Client: The target is a putative bacterial quinol monooxygenase, with this sequence: MQEVFIVGEMQCAPDKIAEVETILTRLRAATRAEKGCIFYQFFEAENRPGVFATIEHWQNAEAEAAHWGTEHLREATSRLGPLLIGDMRLSRYNRTGGETGCI

The starting minibinder is: NKAREEALKESIKELKEILEELENSGKDSEQMRNYIRRIREKIELLESGNVTEEQQDSIKFFLMMVEFALEKIKAQ

Co-folded model of the target and the binder:
């Protein structure tokens, strides 16, 4: 089964950061309880207030696909919509050769 | 492939339906015009046939956002 790695980026106005963080905190907790969620975390950009990244690691494609069907993602996405500037960007990555462990 | 192609067609259909509802809402604000512009851009991208899986995921996320925005507008 092939692992799935995702990096995302989103942006909000600086005065919306606390509200976005509240939504992301709830989303993170619920997502980490999903079967096959190995790693799921949000990060703030050091030099760009309101820019957030997500880094995700799923056991396989089936676990990642199931995540898209969850109520907690739908609810979080719906609440984030009016707060975000521009598009959510999502990129998929493969582990580079040779290494297969936690670093 | 065929499943991805069908998902593209469904996304286009959903975006066009939302666009029609926004245009028919009678509301005209800078935020509304921005949503309309972004929806049209995404429809063009999807119809181009040159959309990556990552771009499809971004658009799927965008769909969830605009559906909620539309629901809030209709509830006012």
């Amino acid at each position: 089964m092939q692992e799935v790695f995702i990096v995302g980026e989103m942006q909000c106005a600086p005065d919306k950061i606390a509200e976005v963080e509240t939504i992301l905190t709830r989303l993170r907790a619920a997502t980490r309880a999903e079967k096959g969620c190995i790693f799921y975390q949000f990060f703030e950009a050091e030099n760009r207030p309101g820019v957030f990244a997500t880094i995700e690691h799923w056991q396989n494609a089936e676990a990642e696909a199931a995540h898209w069907g969850t109520e907690h993602l739908r609810e979080a996405t719906s609440r984030l919509g009016p707060l975000l500037i521009g598009d959510m960007r999502l990129s998929r990555y493969n582990r580079t050769g040779g290494e297969t462990g936690c670093i | 492939n065929k499943a991805r192609e069908e998902a593209l067609k469904e996304s286009i259909k959903e975006l066009k339906e939302i666009l029609e509802e926004l245009e028919n809402s009678g509301k005209d604000s800078e935020q509304m015009r921005n949503y309309i512009r972004r929806i049209r851009e995404k429809i063009e991208l999807l119809e181009s046939g040159n959309v990556t899986e990552e771009q499809q995921d971004s658009i799927k996320f965008f769909l969830m956002m605009v559906e909620f925005a539309l629901e809030k507008i209709k509830a006012q």

Consultant: All the structures and binding effects here come from computation, not from measurement.

Client: The first trial is D57E. The binder's Asp57 lies against the target's Trp68 and Leu90 and forms a salt bridge with Arg92. What does a longer acid do?

Consultant: Little change is expected, so the starting sequence remains the working design. Glu57 keeps Leu90 and the salt bridge, but leaves Trp68 and approaches the target's Glu64, a like charge. Small gains and losses may cancel.

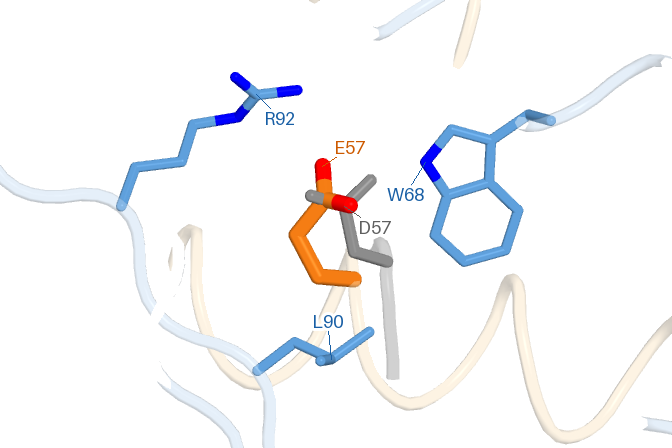
Binder edit D57E near the target's Trp68, Leu90 and Arg92, with the old side chain gray, the new one orange and target residues blue. Only one of the repeated predictions is pictured each time, with dashes for its possible hydrogen bonds; the discussion ignores those that don't recur across predictions.

Client: What about Y35T+R38H? In the binder's second helix, Tyr35 grazes the target's Gly81 and Pro82, while Arg38 pairs with Asp87 and hydrogen-bonds to the Gly86 backbone.

Consultant: The pair is expected to hurt, and no reliable complex emerges. Histidine is shorter than arginine and mostly neutral, so it may fail to hold that target loop, though either edit could be responsible.

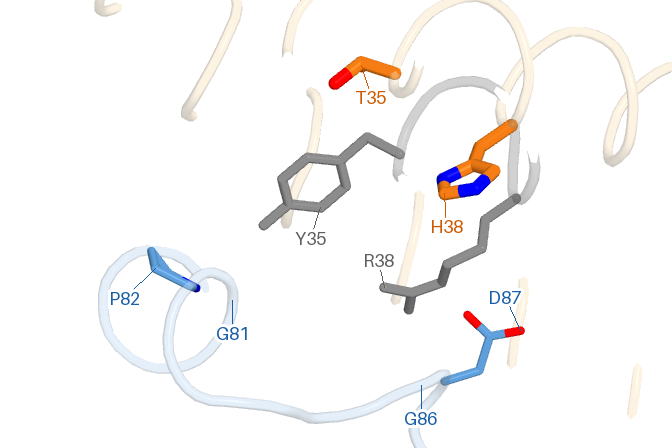
Y35T+R38H with the target's Gly81, Pro82, Gly86 and Asp87.

Client: And R38Q+F62Y? The binder's Arg38 holds Gly86 and Asp87, and its Phe62 only brushes Asp87.

Consultant: This is also expected to hurt, leaving the binder's placement uncertain. Glutamine can donate hydrogen bonds but has no charge to offer Asp87. The effect of tyrosine's added hydroxyl can't be separated from that.

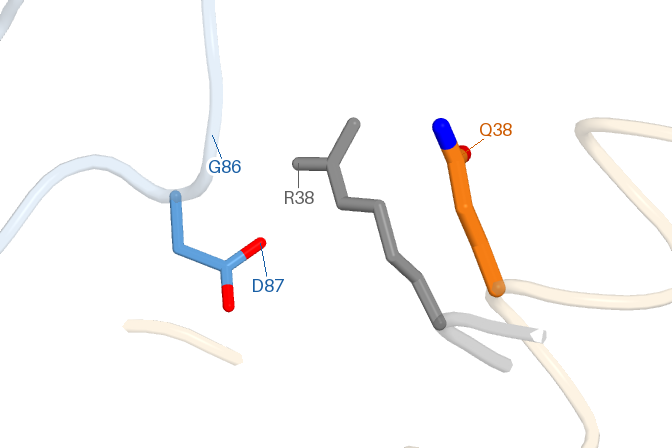
R38Q beside the target's Gly86 and Asp87.

Client: In the binder's third helix, Met64 rests on the target's Trp68 and Thr77, and Phe68 on Ser78 and Pro82. How does M64A+F68Y fare?

Consultant: It is expected to hurt, and the model doesn't settle on an arrangement. Alanine probably leaves a gap where methionine covers the target's helical surface, but the larger residue at binder position 68 could also contribute.

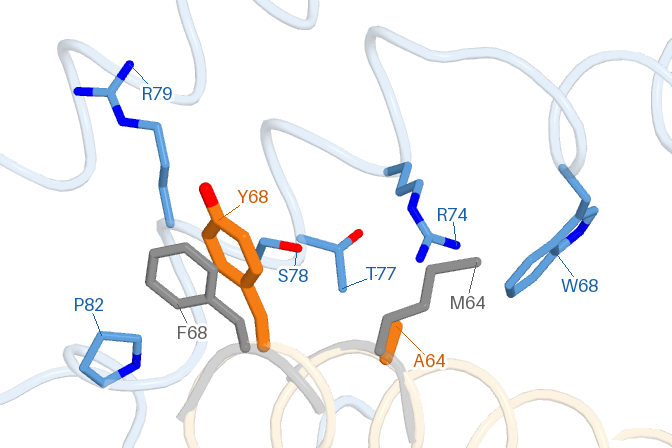
M64A+F68Y overlaid on the working design's pose, near the target's Trp68, Arg74, Thr77, Ser78 and Pro82.

Client: The binder's Glu53 leans on the target's Arg92 and makes a salt bridge with it. What happens with E53A?

Consultant: Predicted binding stays about the same, and the edit isn't kept. Ala53 makes no lasting contact with the target. The bridge seems dispensable, perhaps because the binder's Asp57 also pairs with Arg92.

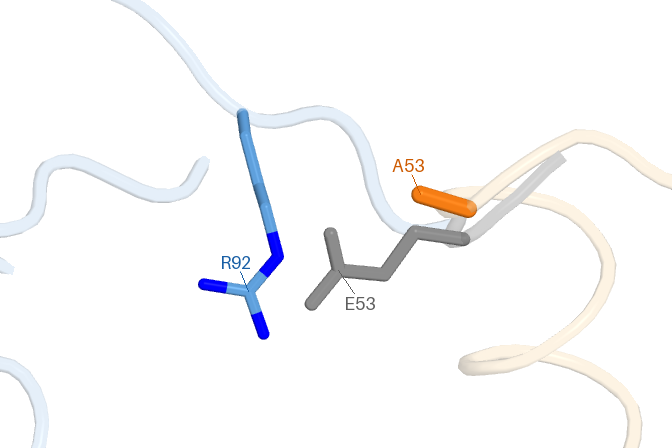
E53A next to the target's Arg92.

Client: Next is S58H+F62Y. The binder's Ser58 hydrogen-bonds to the backbone of the target's Met88, and Phe62 sits at the fringe of Asp87.

Consultant: Together they are expected to hurt, with no dependable docking. A serine close enough to reach the target's backbone may leave too little room for a ring, although neither edit is tested alone.

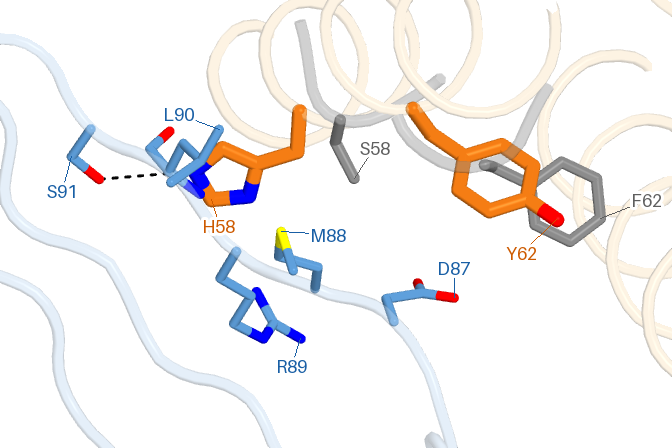
S58H+F62Y along the target's Asp87 to Ser91.

Client: What of R38Y+D57E? That changes the binder's arginine at Gly86 and Asp87, and its aspartate at Trp68, Leu90 and Arg92.

Consultant: The combination is expected to hurt, and its position on the target is unresolved. D57E alone makes little difference, so suspicion falls on Tyr38, which cannot form a salt bridge.

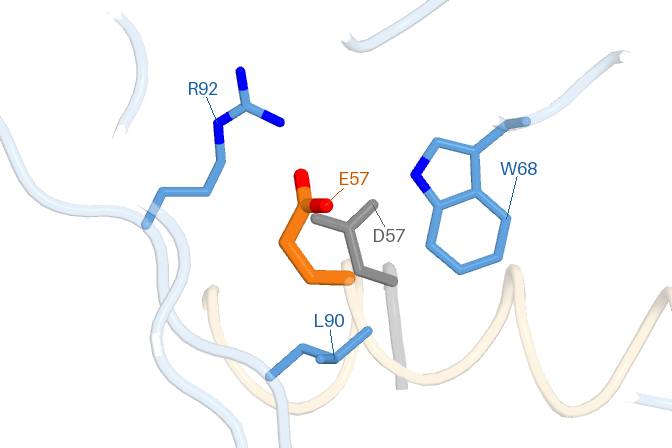
D57E with the target's Trp68, Leu90 and Arg92.

Client: And R38I+F61D? Besides the binder's link from Arg38 to the Asp87 loop, this alters Phe61, which nestles against the target's Thr77, Leu84 and Met88.

Consultant: These edits are expected to hurt, and they yield no trustworthy complex. Either could explain it: isoleucine offers the loop no charge, and aspartate would be costly to bury on a largely nonpolar patch.

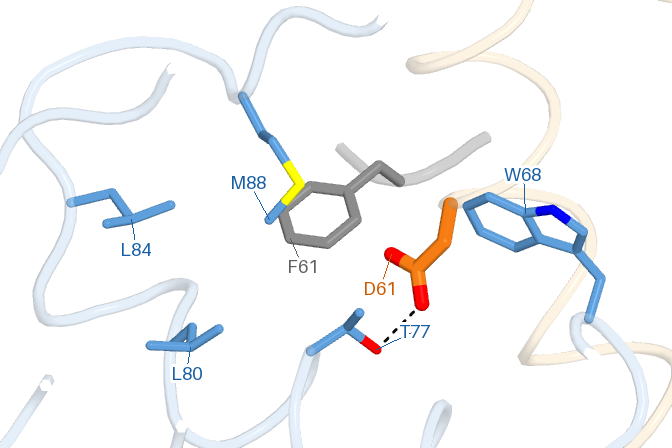
F61D among the target's Trp68, Thr77, Leu80, Leu84 and Met88.

Client: How about S58L+M64Y? The binder's Ser58 bonds to the Met88 backbone, and its Met64 covers Trp68 and Thr77.

Consultant: That pairing is expected to hurt too, with the docking left in doubt. Leucine gives up the hydrogen bond, and tyrosine replaces a flexible chain with a rigid ring. Crowding at either site is plausible.

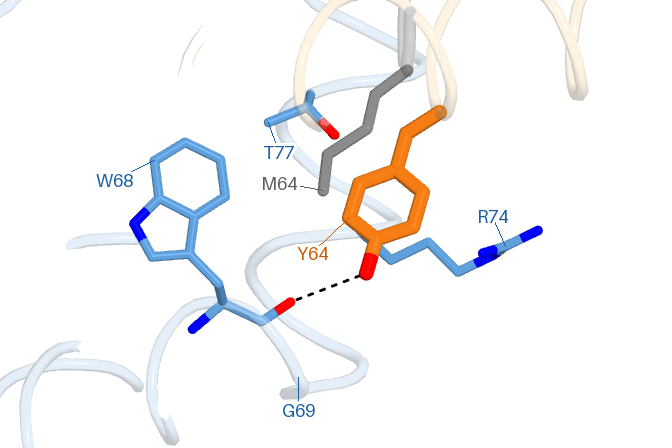
M64Y near the target's Trp68, Gly69, Arg74 and Thr77.

Client: R38F+S58R removes the binder's arginine at Gly86 and Asp87 and puts one in place of the serine that bonds to Met88. What is the result?

Consultant: It is expected to hurt, and no clear binding mode appears. The new arginine doesn't seem to substitute for the old one, and it may be too large for serine's place.

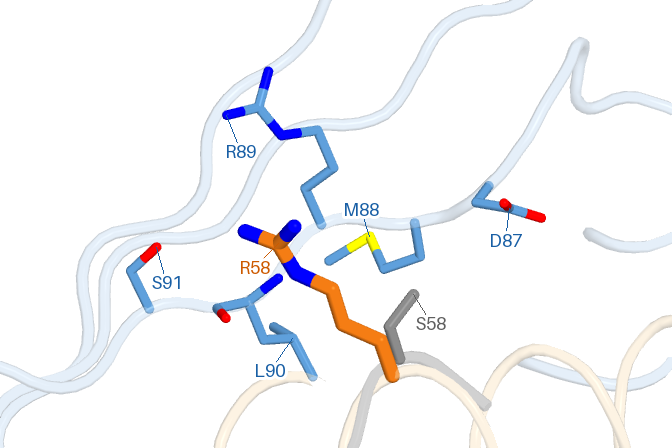
S58R overlaid on the working design's pose, beside the target's Asp87 to Ser91.

Client: What does R38S do by itself, replacing the binder's contact with Gly86 and Asp87?

Consultant: Even alone it is expected to hurt, and the binder has no secure placement. This isolates Arg38 as important. Its reach and positive charge probably anchor the loop, which fits the poor showing of every variant that replaces it.

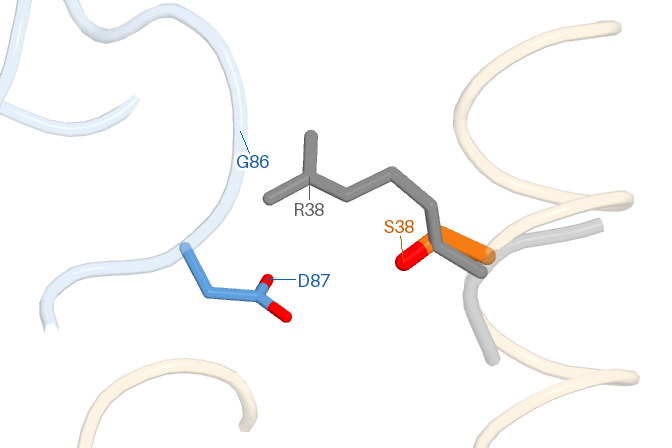
R38S facing the target's Gly86 and Asp87.

Client: The binder's Met65 lies over the target's Gly81. What comes of M65I?

Consultant: This edit is expected to help, and it joins the working design. Ile65 touches Thr77 as well as Gly81. Nearby, the binder's Phe61 gains Trp68 and its Met64 gains Arg74, though its Phe68 loses Pro82. A compact, branched side chain may let the helices sit together more snugly.

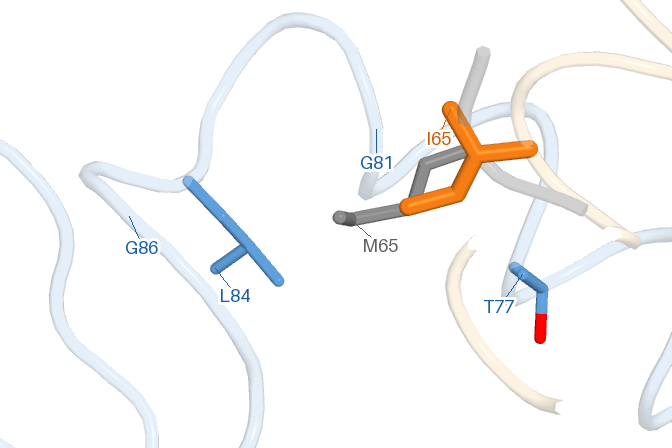
M65I with the target's Thr77, Gly81, Leu84 and Gly86.

Client: Now Q31L+D57E. The binder's Gln31 skims the target's Pro82, and Asp57 meets Leu90 and pairs with Arg92.

Consultant: No real difference is expected, so neither edit is kept. Leu31 rests on Pro82, while Glu57 keeps Leu90, loses the salt bridge and nears the target's Glu64. Better nonpolar contact may be offset by poorer charge pairing.

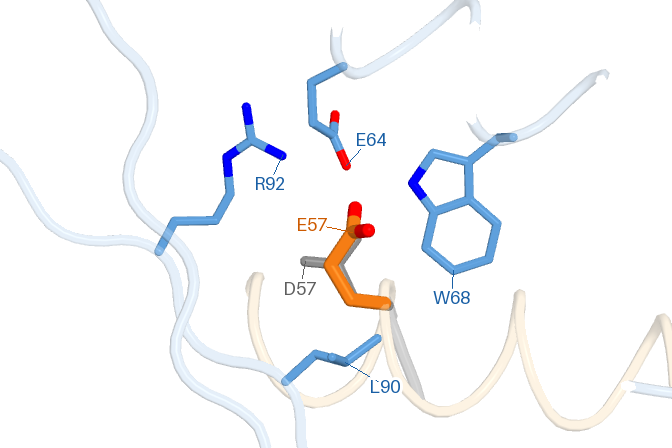
D57E near the target's Glu64, Trp68, Leu90 and Arg92.

Client: The binder's Lys60 runs alongside the target's Trp68. What about K60W?

Consultant: The swap is expected to hurt. Trp60 finds no stable contact, and the binder's Ile65 slips off Thr77. The target's ring may prefer a long, flexible, positive neighbor to another bulky ring.

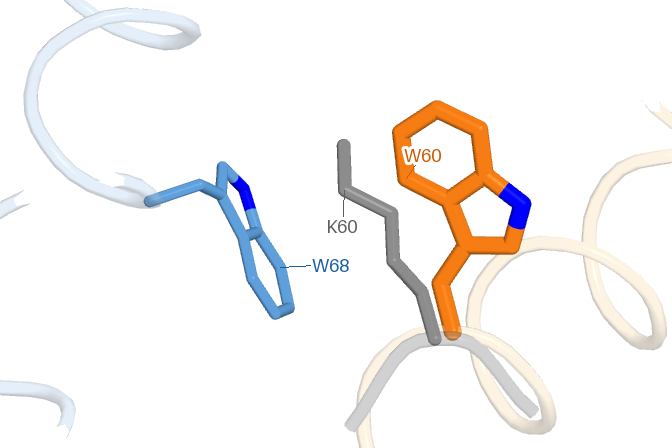
K60W beside the target's Trp68.

Client: And K60R+F68S? Lys60 contacts the target's Trp68, and the binder's Phe68 now rests only on Ser78.

Consultant: This pair is expected to help a great deal, and both edits enter the working design. Arg60 stays against Trp68. Ser68 hydrogen-bonds to the target's Ser78, and the binder's Lys72 reaches that residue's backbone. A small polar side chain may suit this spot, and arginine often lies well against aromatic rings, but the credit can't be divided.

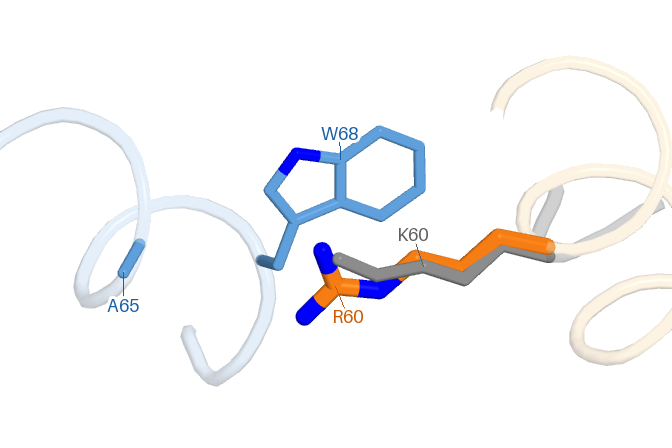
K60R near the target's Ala65 and Trp68.

Client: What happens with Y35L? The binder's Tyr35 has only glancing contact with the target's Gly81 and Pro82.

Consultant: It is expected to hurt badly. Leu35 has no consistent target contact, and the binder's Glu53 separates from Arg92. These changes don't explain so large a loss. Tyrosine might support the binder's own fold or its angle on the target.

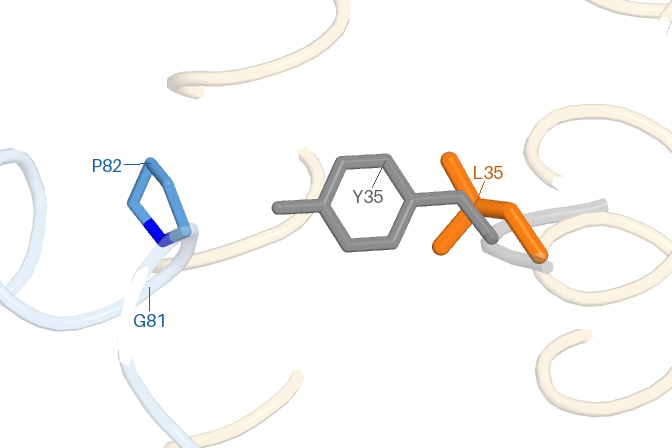
Y35L by the target's Gly81 and Pro82.

Client: The binder's Met64 now spans the target's Trp68, Leu73, Arg74 and Thr77. How does M64L compare?

Consultant: It is expected to be roughly neutral, and methionine stays. Leu64 keeps Trp68, Leu73 and Thr77 but drops Arg74, while the binder's Phe61 loses Leu84. A nonpolar chain of similar size seems sufficient.

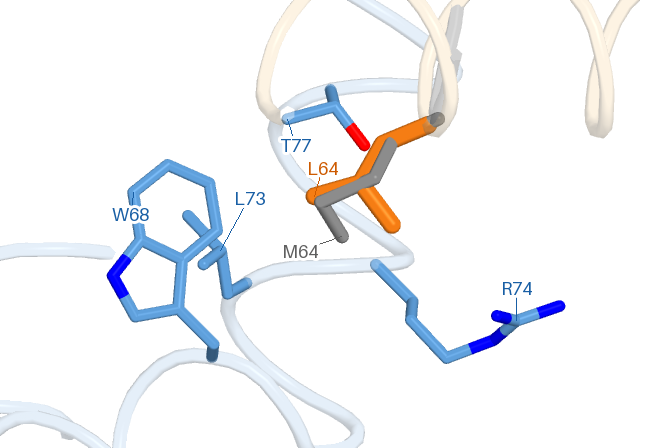
M64L against the target's Trp68, Leu73, Arg74 and Thr77.

Client: What about E53A+F61D? The binder's Glu53 pairs with Arg92, and its Phe61 sits among Trp68, Thr77, Leu84 and Met88.

Consultant: The pair is expected to hurt severely, and no convincing complex forms in the model. E53A is harmless on the starting design, so the likelier cause is trading the central aromatic ring for a charge.

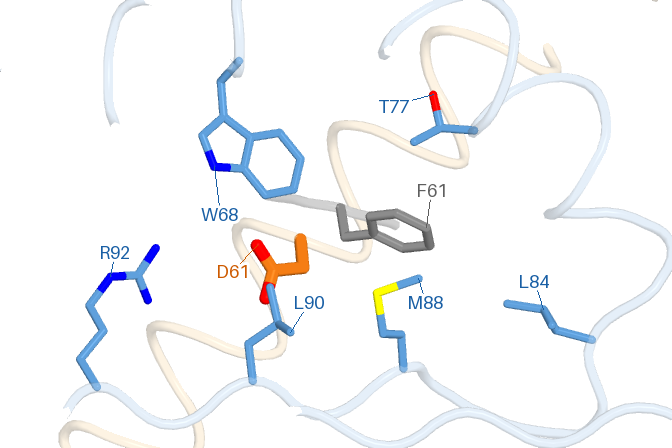
F61D among the target's Trp68, Thr77, Leu84, Met88, Leu90 and Arg92.

Client: And E53R+E54D? The binder's Glu53 forms its bridge with the target's Arg92, while Glu54 lies along Leu90 and Ser91 and hydrogen-bonds to Ser91.

Consultant: The two are expected to help, and both are kept. Asp54 retains Leu90 and Ser91 and hydrogen-bonds to the Arg92 backbone. Arg53 lies against Arg92 despite their like charges. The shorter acid may fit the strand better, and arginines can stack, but the contacts don't establish which edit matters.

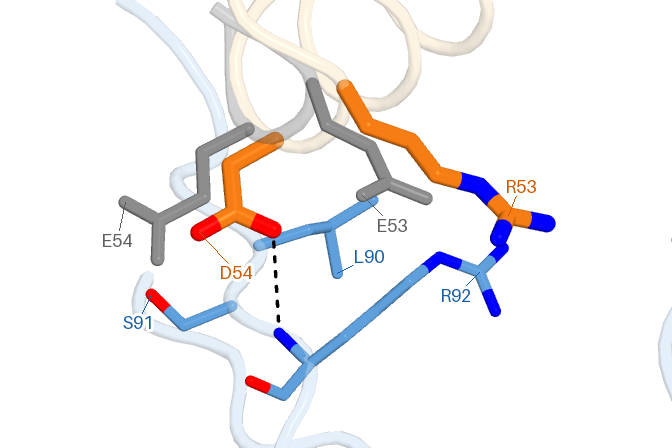
E53R+E54D beside the target's Leu90, Ser91 and Arg92.

Client: Which design comes out best overall?

Consultant: The one carrying E53R+E54D+K60R+M65I+F68S. It is predicted to bind far better than the start, with a confidently modelled interface. Its sequence is: NKAREEALKESIKELKEILEELENSGKDSEQMRNYIRRIREKIELLESGNVTRDQQDSIRFFLMIVESALEKIKAQ

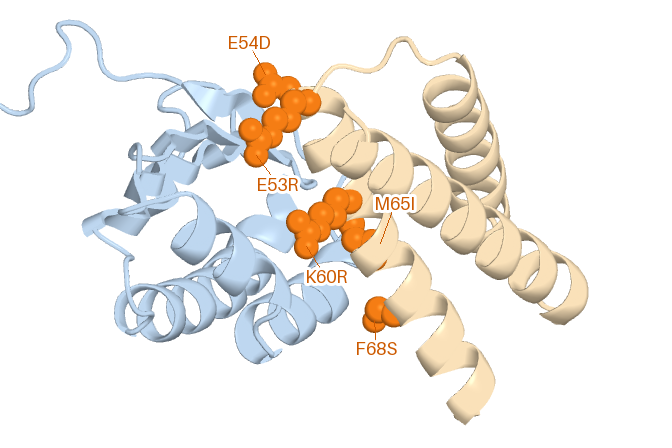
The final complex, with the target pale blue, the binder pale orange and side chains that differ from the start as orange spheres.

Client: So what does this target want from a binder?

Consultant: The predictions favor a nonpolar center with polar anchors around it. In the center, the binder's Phe61 covers the target's Trp68, Thr77, Leu84 and Met88. Methionine or leucine suits binder position 64, and isoleucine at 65 fits over Thr77 and Gly81.

At the target's Gly86 and Asp87, they favor the binder's Arg38, joined by Lys42 in pairing with the acid. Along the following stretch, the best design offers Ser58 to the Met88 backbone, and Asp54 and Asp57 to Arg92's backbone and side chain respectively. Binder position 53 needn't be acidic.

On the target's helical side, the favored combination is binder Arg60 against Trp68 and binder Ser68 at Ser78. The binder's Lys72 also bonds to Ser78, and its Glu71 pairs with Arg74.

The predictions argue against replacing the binder's Arg38, putting tryptophan at 60, or changing Tyr35 to leucine, however peripheral it looks. On the weaker evidence of paired edits, they also disfavor an acid at 61, bulky residues at 58, and alanine or tyrosine at 64.